# Minibinder mutations against a CYTH domain-containing protein from Christiangramia

Target sequence: MFSSKEIRWFTKNEDKVISIWFSQKKIDFNNAATRTDFYLPLPGKEDIGIKLREGNIEIKHRIAEPEKGQFSKNTQGYFERYTKWSFSTPSDDLLTRQIIHEKRYDWLEVKKERMGLKLKEETNGKIDLLPIDRQIDYGCQIEYTRITINNRTWFTFGLEWFGEKELKVDSELLNDILGNTVFNIGSSMGYAEFLNKGIFKD

Starting binder, the first template: MISDVKVEVTLDLGDFPLIDLPFSSDEDPKEFIKETYEFKDFLKSLVDKGAIKSFKIIIKFKDDGKEKEITLKYSK

Structure prediction before any mutation:
């Protein structure tokens, strides 16, 4: 069982400021690995998400009311706290077959083209940027993802803090990533709420 | 000897059709059962918090070739 803190926004159009920031790190949608997640749609259940990813079923539960907060100079959002559990089988074809081929519960296919980095605190207190696949005890993941659902394209920017210590992300870094970007606070939500409320259909 | 472990998880969200999640593993059977009990504890916490109404886990396995079954369930 794992706990995390998250903040995330969904938009219909690509934010070029964020994309340029990643491209300066030689990361773009063309070199991002495509990942496909299957979400169980649970209408009206904004606090619980169930998904299949690479033979793992993840159950994610929002354990408190979202907290409104200032994220960067020009952007506010709702901070969310989650617990999650993954239950995996190395014989993942059985679960994938049941969900995809038998089509139980009309699972939503969500294709993700993910640009991401991990933030780690160095011994001098400075923040270091690591590849997203690096294993570290605690930190924060930054992600800008192009998602495709039922031939509709969306973009999502988000941060996820993980591990037992909550890394402080300095405002200068957040301001550099976003520049003058202003996300509508109404677009700040997690994947479960976004999918279960059908917002992706708009 | 324990072998052929299969796990069936049923979730009841209350206002939603029951959700059935079948699992199997080709790893160590005893380790798979142990992981299933840890998952049970997670699901119990979801019931206690009101996120789900109840759950049932059925663990089917063979012990020296004989079929055995364990049922774990919880509701508030």
């Amino acid at each position: 069982m794992f706990s995390s803190k998250e903040i995330r926004w969904f938009t219909k159009n690509e934010d070029k400021v964020i994309s340029i920031w990643f491209s300066q790190k030689k990361i773009d949608f063309n070199n991002a690995a495509t990942r496909t997640d299957f979400y169980l749609p649970l209408p009206g259940k904004e606090d619980i998400g169930i998904k299949l990813r690479e033979g793992n079923i993840e159950i994610k539960h929002r354990i408190a009311e979202p907290e409104k907060g200032q994220f960067s100079k020009n952007t506010q959002g709702y901070f969310e706290r989650y617990t999650k559990w993954s239950f995996s089988t190395p014989s993942d074809d059985l679960l994938t077959r049941q969900i995809i081929h038998e089509k139980r519960y009309d699972w939503l296919e969500v294709k993700k083209e993910r640009m991401g980095l991990k933030l780690k605190e160095e011994t001098n207190g400075k923040i270091d940027l690591l590849p997203i696949d690096r294993q570290i005890d605690y930190g924060c993941q930054i992600e800008y993802t192009r998602i495709t659902i039922n031939n509709r394209t969306w973009f999502t920017f988000g941060l996820e803090w993980f591990g037992e210590k909550e890394l402080k992300v300095d405002s200068e870094l957040l301001n550099d990533i976003l520049g003058n970007t202003v996300f509508n606070i109404g677009s700040s939500m997690g994947y479960a709420e976004f999918l279960n409320k059908g917002i992706f259909k708009d | 000897m324990i072998s052929d472990v299969k796990v069936e998880v049923t979730l009841d969200l209350g206002d939603f059709p029951l959700i059935d999640l079948p699992f199997s593993s080709d790893e160590d059977p005893k380790e798979f059962i142990k992981e299933t009990y840890e998952f049970k504890d997670f699901l119990k916490s979801l019931v206690d918090k009101g996120a789900i109404k109840s759950f049932k886990i059925i663990i089917k396995f063979k012990d020296d070739g004989k079929e055995k079954e364990i049922t774990l369930k919880y509701s508030k």

Nothing here is measured in a lab: every structure and every effect is a computational prediction.

## Leu18Gln/Phe39Ile

Binder loop residue Leu18 makes a backbone hydrogen bond to target Tyr105, and Phe39, in the binder's helix, rests against target Ile59 and Trp85. Together, these mutations are predicted to impair binding, so the template stays. Gln18 keeps the bond, while Ile39 trades target Ile59 for Phe87. The shorter side chain may lack reach, though either mutation could be responsible.

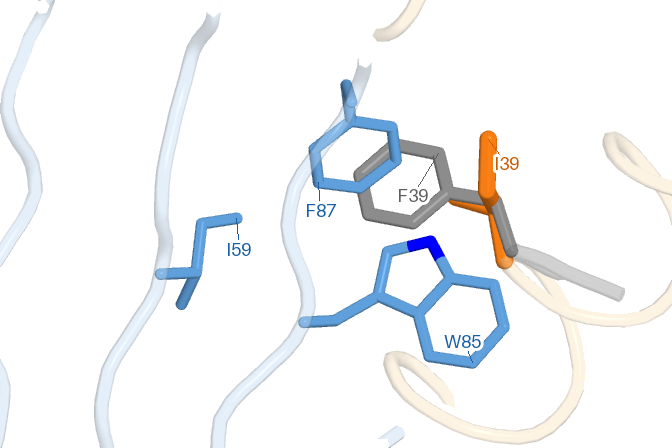
Phe39Ile beside target Ile59, Trp85 and Phe87, with the old side chain gray, the new one orange and target residues blue. These views use one predicted model apiece and draw its polar contacts as dashes; only those that persist from model to model count as bonds in the text.

## Phe42Trp

The binder's helical Phe42 sits among target Met1, Ile59, Lys84 and Trp85. The prediction flags a possible affinity gain, and this mutant becomes the template. Trp42 keeps Met1, Ile59 and Trp85, and now touches and hydrogen-bonds to target Thr83. Its larger ring probably fills the site better while supplying a donor that phenylalanine lacks.

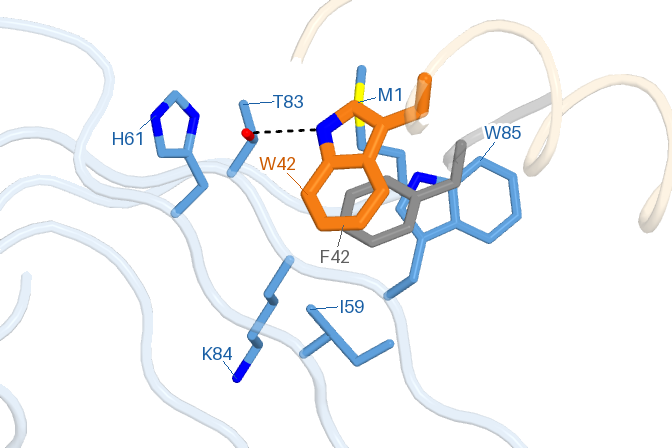
Phe42Trp with target Met1, Ile59, His61, Thr83, Lys84 and Trp85.

## Phe23Leu/Lys34Glu

Binder strand residue Phe23 touches target Ile57 and Phe87, while helical Lys34 has no lasting partner. The mutant is predicted to bind about as well as the template, which is retained. Leu23 keeps only Phe87, and Glu34 also stays clear of the target. An aromatic ring at position 23 appears dispensable.

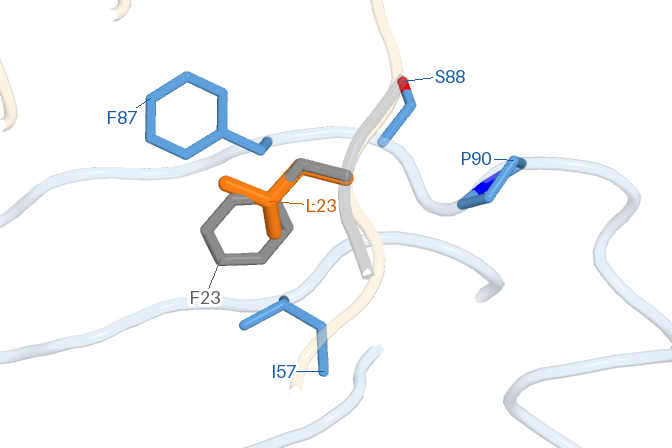
Phe23Leu with target Ile57, Phe87, Ser88 and Pro90.

## Phe39Trp/Trp42Tyr

In the template, Phe39 meets target Ile59, Trp85 and Phe87, and Trp42 holds its bond to target Thr83. Predicted affinity is severely compromised, and neither mutation is kept. The binder shifts position, and Trp39 loses Ile59, although Tyr42 hydrogen-bonds to Thr83 and the Ile59 backbone. The new rings may fit poorly together, which extra bonds do not offset.

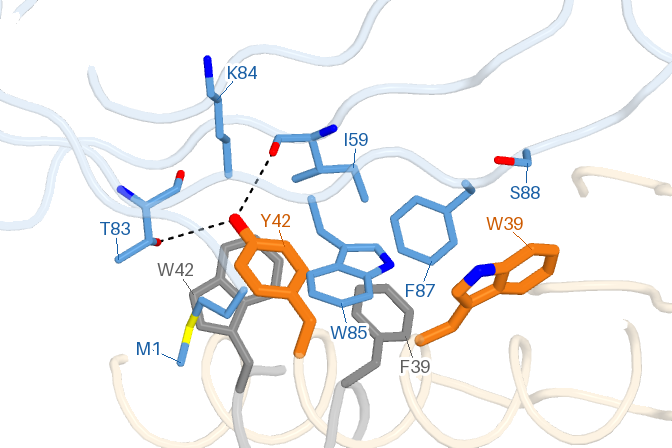
Phe39Trp/Trp42Tyr with target Met1, Ile59, Thr83, Lys84, Trp85 and Phe87.

## Pro29Ser

Pro29 lies in the binder's helix without steadily touching the target. Modelled binding after this mutation is weaker, so proline stays. Ser29 finds no partner either, and binder Leu21 loses target Ile59. The contacts offer little explanation, though proline's rigidity may help position the helix.

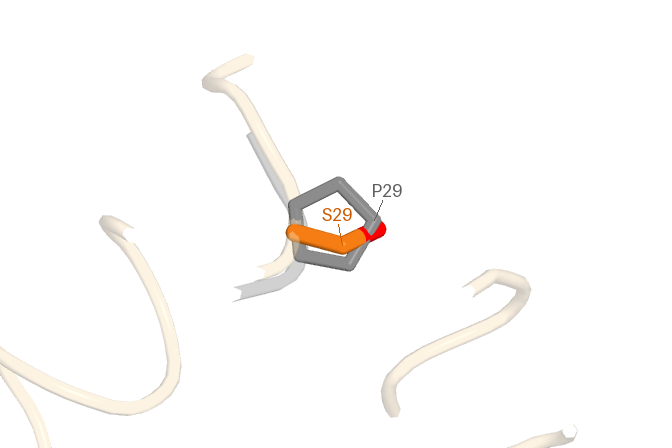
Pro29Ser, with no target residue near enough to draw.

## Ile19Tyr/Leu46Asn

Ile19, on the binder's strand, leans against target Leu40, and helical Leu46 against target His61. This mutant is expected to bind far worse and is set aside. The model cannot place it reliably, so its contacts are unknown. Added bulk at 19 or added polarity at 46 could each spoil a nonpolar contact.

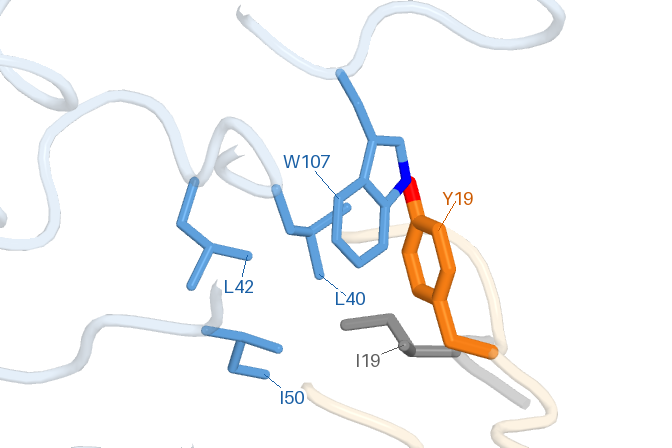
Ile19Tyr with target Leu40, Leu42, Ile50 and Trp107.

## Phe23Trp/Phe39Glu

Binder Phe23 and Phe39 share target Phe87, with the first also touching Ile57 and the second Ile59 and Trp85. These mutations are predicted to impair binding greatly, leaving the template unchanged. Trp23 exchanges Ile57 for Trp85, and Glu39 hydrogen-bonds to Trp85 but loses Ile59 and Phe87. A carboxylate on this hydrophobic patch is a plausible cost, although Trp23 may contribute.

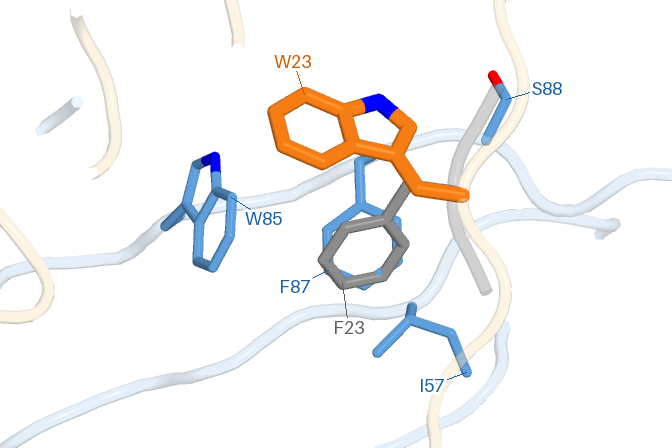
Phe23Trp with target Ile57, Trp85, Phe87 and Ser88.

## Trp42Tyr

Binder Trp42, which contacts target Met1, Ile59, Thr83 and Trp85, now changes alone. The prediction flags a possible large affinity loss, so tryptophan stays. Tyr42 bonds to the backbone of Thr83 but no longer nestles against that residue. A ring with a donor is apparently not enough: the site seems to suit the indole's size and bonding geometry.

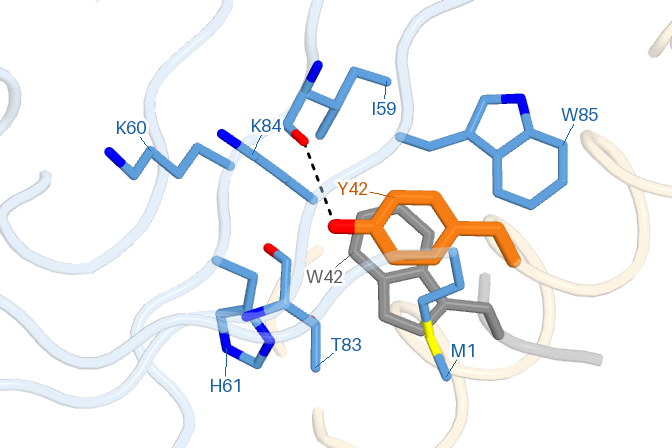
Trp42Tyr with target Met1, Ile59, Lys60, His61, Thr83, Lys84 and Trp85.

## Phe23Lys/Phe32Ala

Binder Phe23 touches target Ile57 and Phe87, and helical Phe32 also meets Phe87. The mutant is a roughly equal binder in the prediction, and the template stands. Lys23 still lies against Phe87, presumably through its carbon chain, while Ala32 has no regular contact. Neither original ring seems essential.

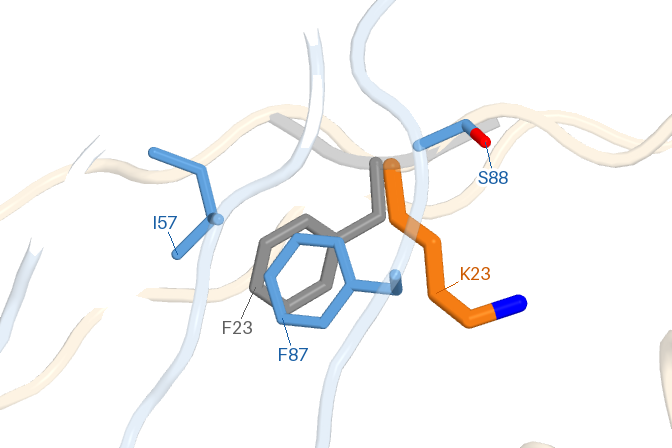
Phe23Lys with target Ile57, Phe87 and Ser88.

## Phe39Lys

Binder Phe39 spans target Ile59, Trp85 and Phe87. With lysine there, computed affinity is heavily compromised, and the mutant is dropped. Lys39 keeps the two aromatic partners but loses Ile59. This single mutation shows that the position matters, probably because a flexible, charged chain cannot replace a ring in nonpolar surroundings.

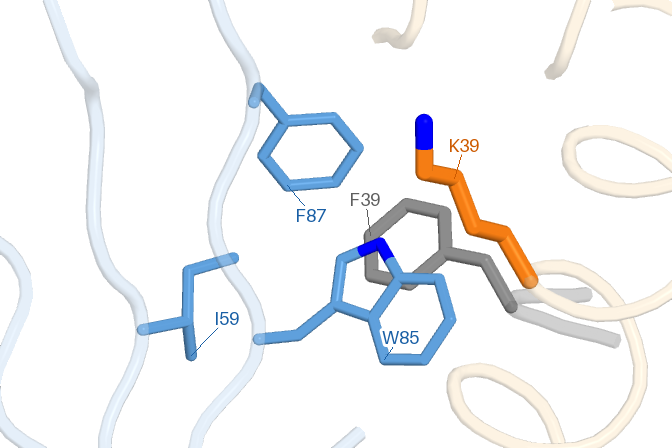
Phe39Lys with target Ile59, Trp85 and Phe87.

## Asp20Thr/Glu27Lys

In the template, strand residue Asp20 only grazes target Leu95, and loop residue Glu27 has no consistent partner. Predicted binding is stronger, and both mutations join Trp42 in the new template. Thr20 makes a backbone hydrogen bond to target Tyr105, and Lys27 touches target Ser88. Binder Leu21 gains target Tyr105 and Trp107, and binder Pro22 gains target Ile99. Threonine's preference for strands may help seat this segment, but the credit cannot be divided.

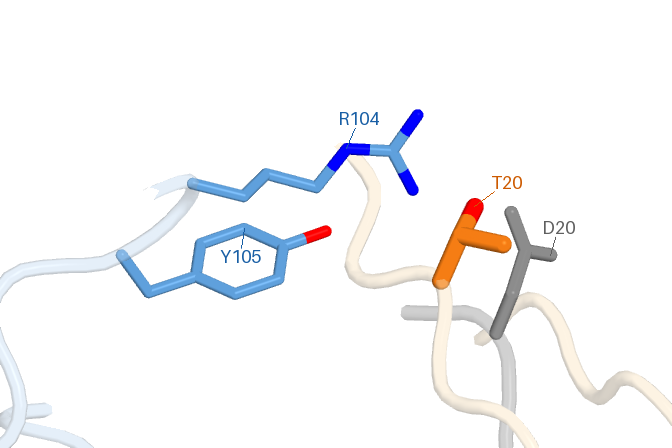
Asp20Thr with target Arg104 and Tyr105.

## Thr36Leu

Thr36, in the binder's helix, just brushes target Phe87. The mutant is expected to bind worse and is not adopted. Leu36 makes fuller contact with Phe87, but binder Leu21, Pro22 and Asp26 lose target Tyr105, Ile99 and Thr89, respectively. The added bulk may improve one contact while unseating others.

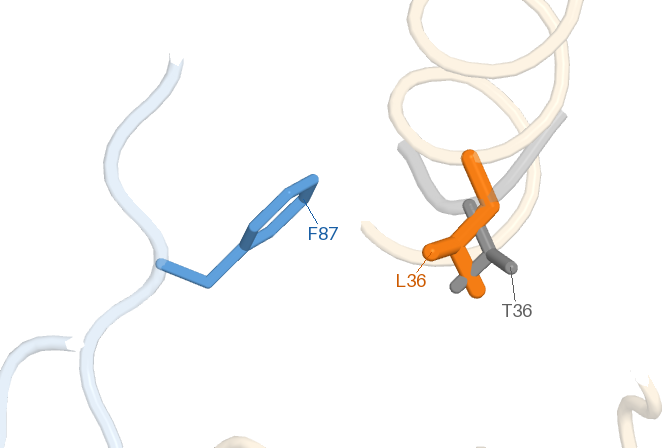
Thr36Leu with target Phe87.

## Lys27Leu/Phe39Leu

Binder Lys27 rests on target Ser88, and Phe39 on target Ile59, Trp85 and Phe87. The pair of mutations is predicted to impair binding, so the template holds. Leu27 leaves Ser88, and Leu39 misses Ile59, like every other replacement at 39. Hydrophobicity alone seems insufficient there, although the loop mutation may share the cost.

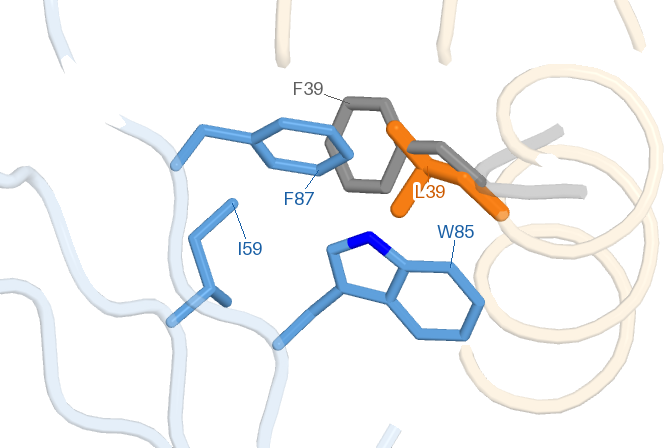
Phe39Leu with target Ile59, Trp85 and Phe87.

## Asp26Glu/Trp42Tyr

Binder loop residue Asp26 hydrogen-bonds to target Ser88 through both backbone and side chain, and touches Thr89 and Pro90. Binder Trp42 remains bonded to target Thr83. The prediction flags a possible steep affinity loss, and the mutant is discarded. Glu26 gives up its position's contacts for a bond to target Ser91, while Tyr42 bonds to the backbone of target Ile59 and Thr83. Tyrosine was already costly alone, so the effect of Glu26 is uncertain.

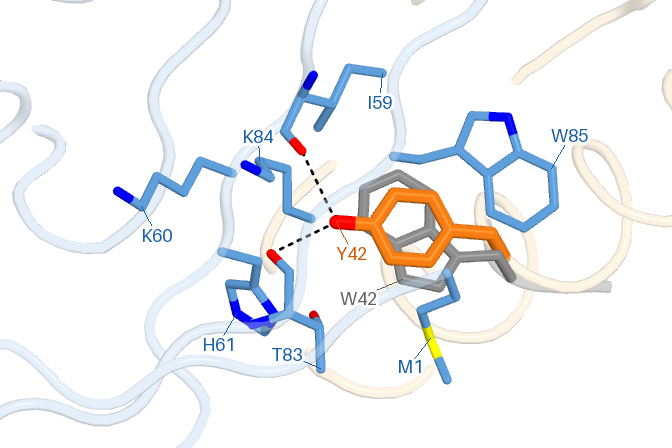
Trp42Tyr with target Met1, Ile59, Lys60, His61, Thr83, Lys84 and Trp85.

## Pro22Ile/Ser25His

Binder strand residue Pro22 sits against target Leu95 and Ile99, and loop residue Ser25 hydrogen-bonds to the backbone of target Ser88. This mutant is expected to bind much worse, and the template is kept. Ile22 only skims target Leu94 and Leu95, and His25 touches target Thr89 without the old bond. Losing either proline's compact fit or serine's hydroxyl could loosen this stretch.

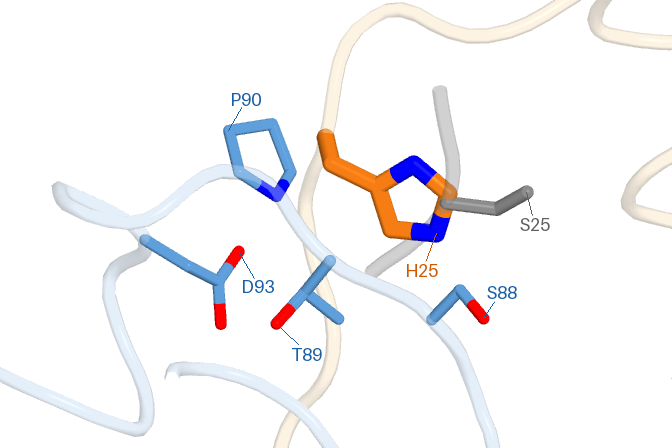
Ser25His with target Ser88, Thr89, Pro90 and Asp93, the old binder overlaid on the new pose.

## The final design

The best design carries Asp20Thr/Glu27Lys/Phe42Trp. It is predicted to bind far better than the starting binder, with a confidently modelled interface.

Final sequence: MISDVKVEVTLDLGDFPLITLPFSSDKDPKEFIKETYEFKDWLKSLVDKGAIKSFKIIIKFKDDGKEKEITLKYSK

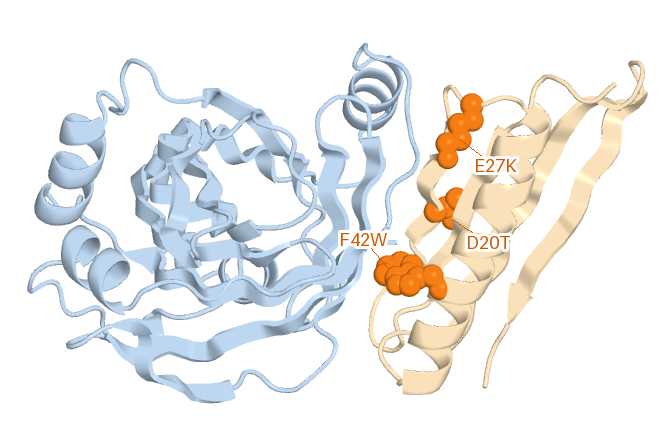
The final complex, with the target pale blue, the binder pale orange and the mutated side chains as orange spheres.

## What the predictions favor

The clearest preferences lie where the binder's helix covers target Ile59, Thr83, Trp85 and Phe87. The predictions favor tryptophan at binder position 42, bonded to Thr83, and phenylalanine at 39, reaching Ile59. They disfavor tyrosine at 42 and lysine at 39, and every other mutant that replaces Phe39 also fares worse, though always with a second mutation.

Along the binder's strand and loop, they favor Thr20 and Lys27 as a pair. In that arrangement, the backbone at 20 bonds to target Tyr105, nonpolar Leu21 and Pro22 cover target Trp107, Leu95 and Ile99, and the small polar Ser25 and Asp26 bond to target Ser88. Evidence for keeping binder Pro22, Ser25 and Asp26, like that for aliphatic Ile19 and Leu46, comes only from double mutants.

Binder positions 23, 32 and 34 appear more tolerant. The predictions argue against the bulkier leucine at 36, even though it improves a contact, and against replacing Pro29 with serine, even though it lies off the interface.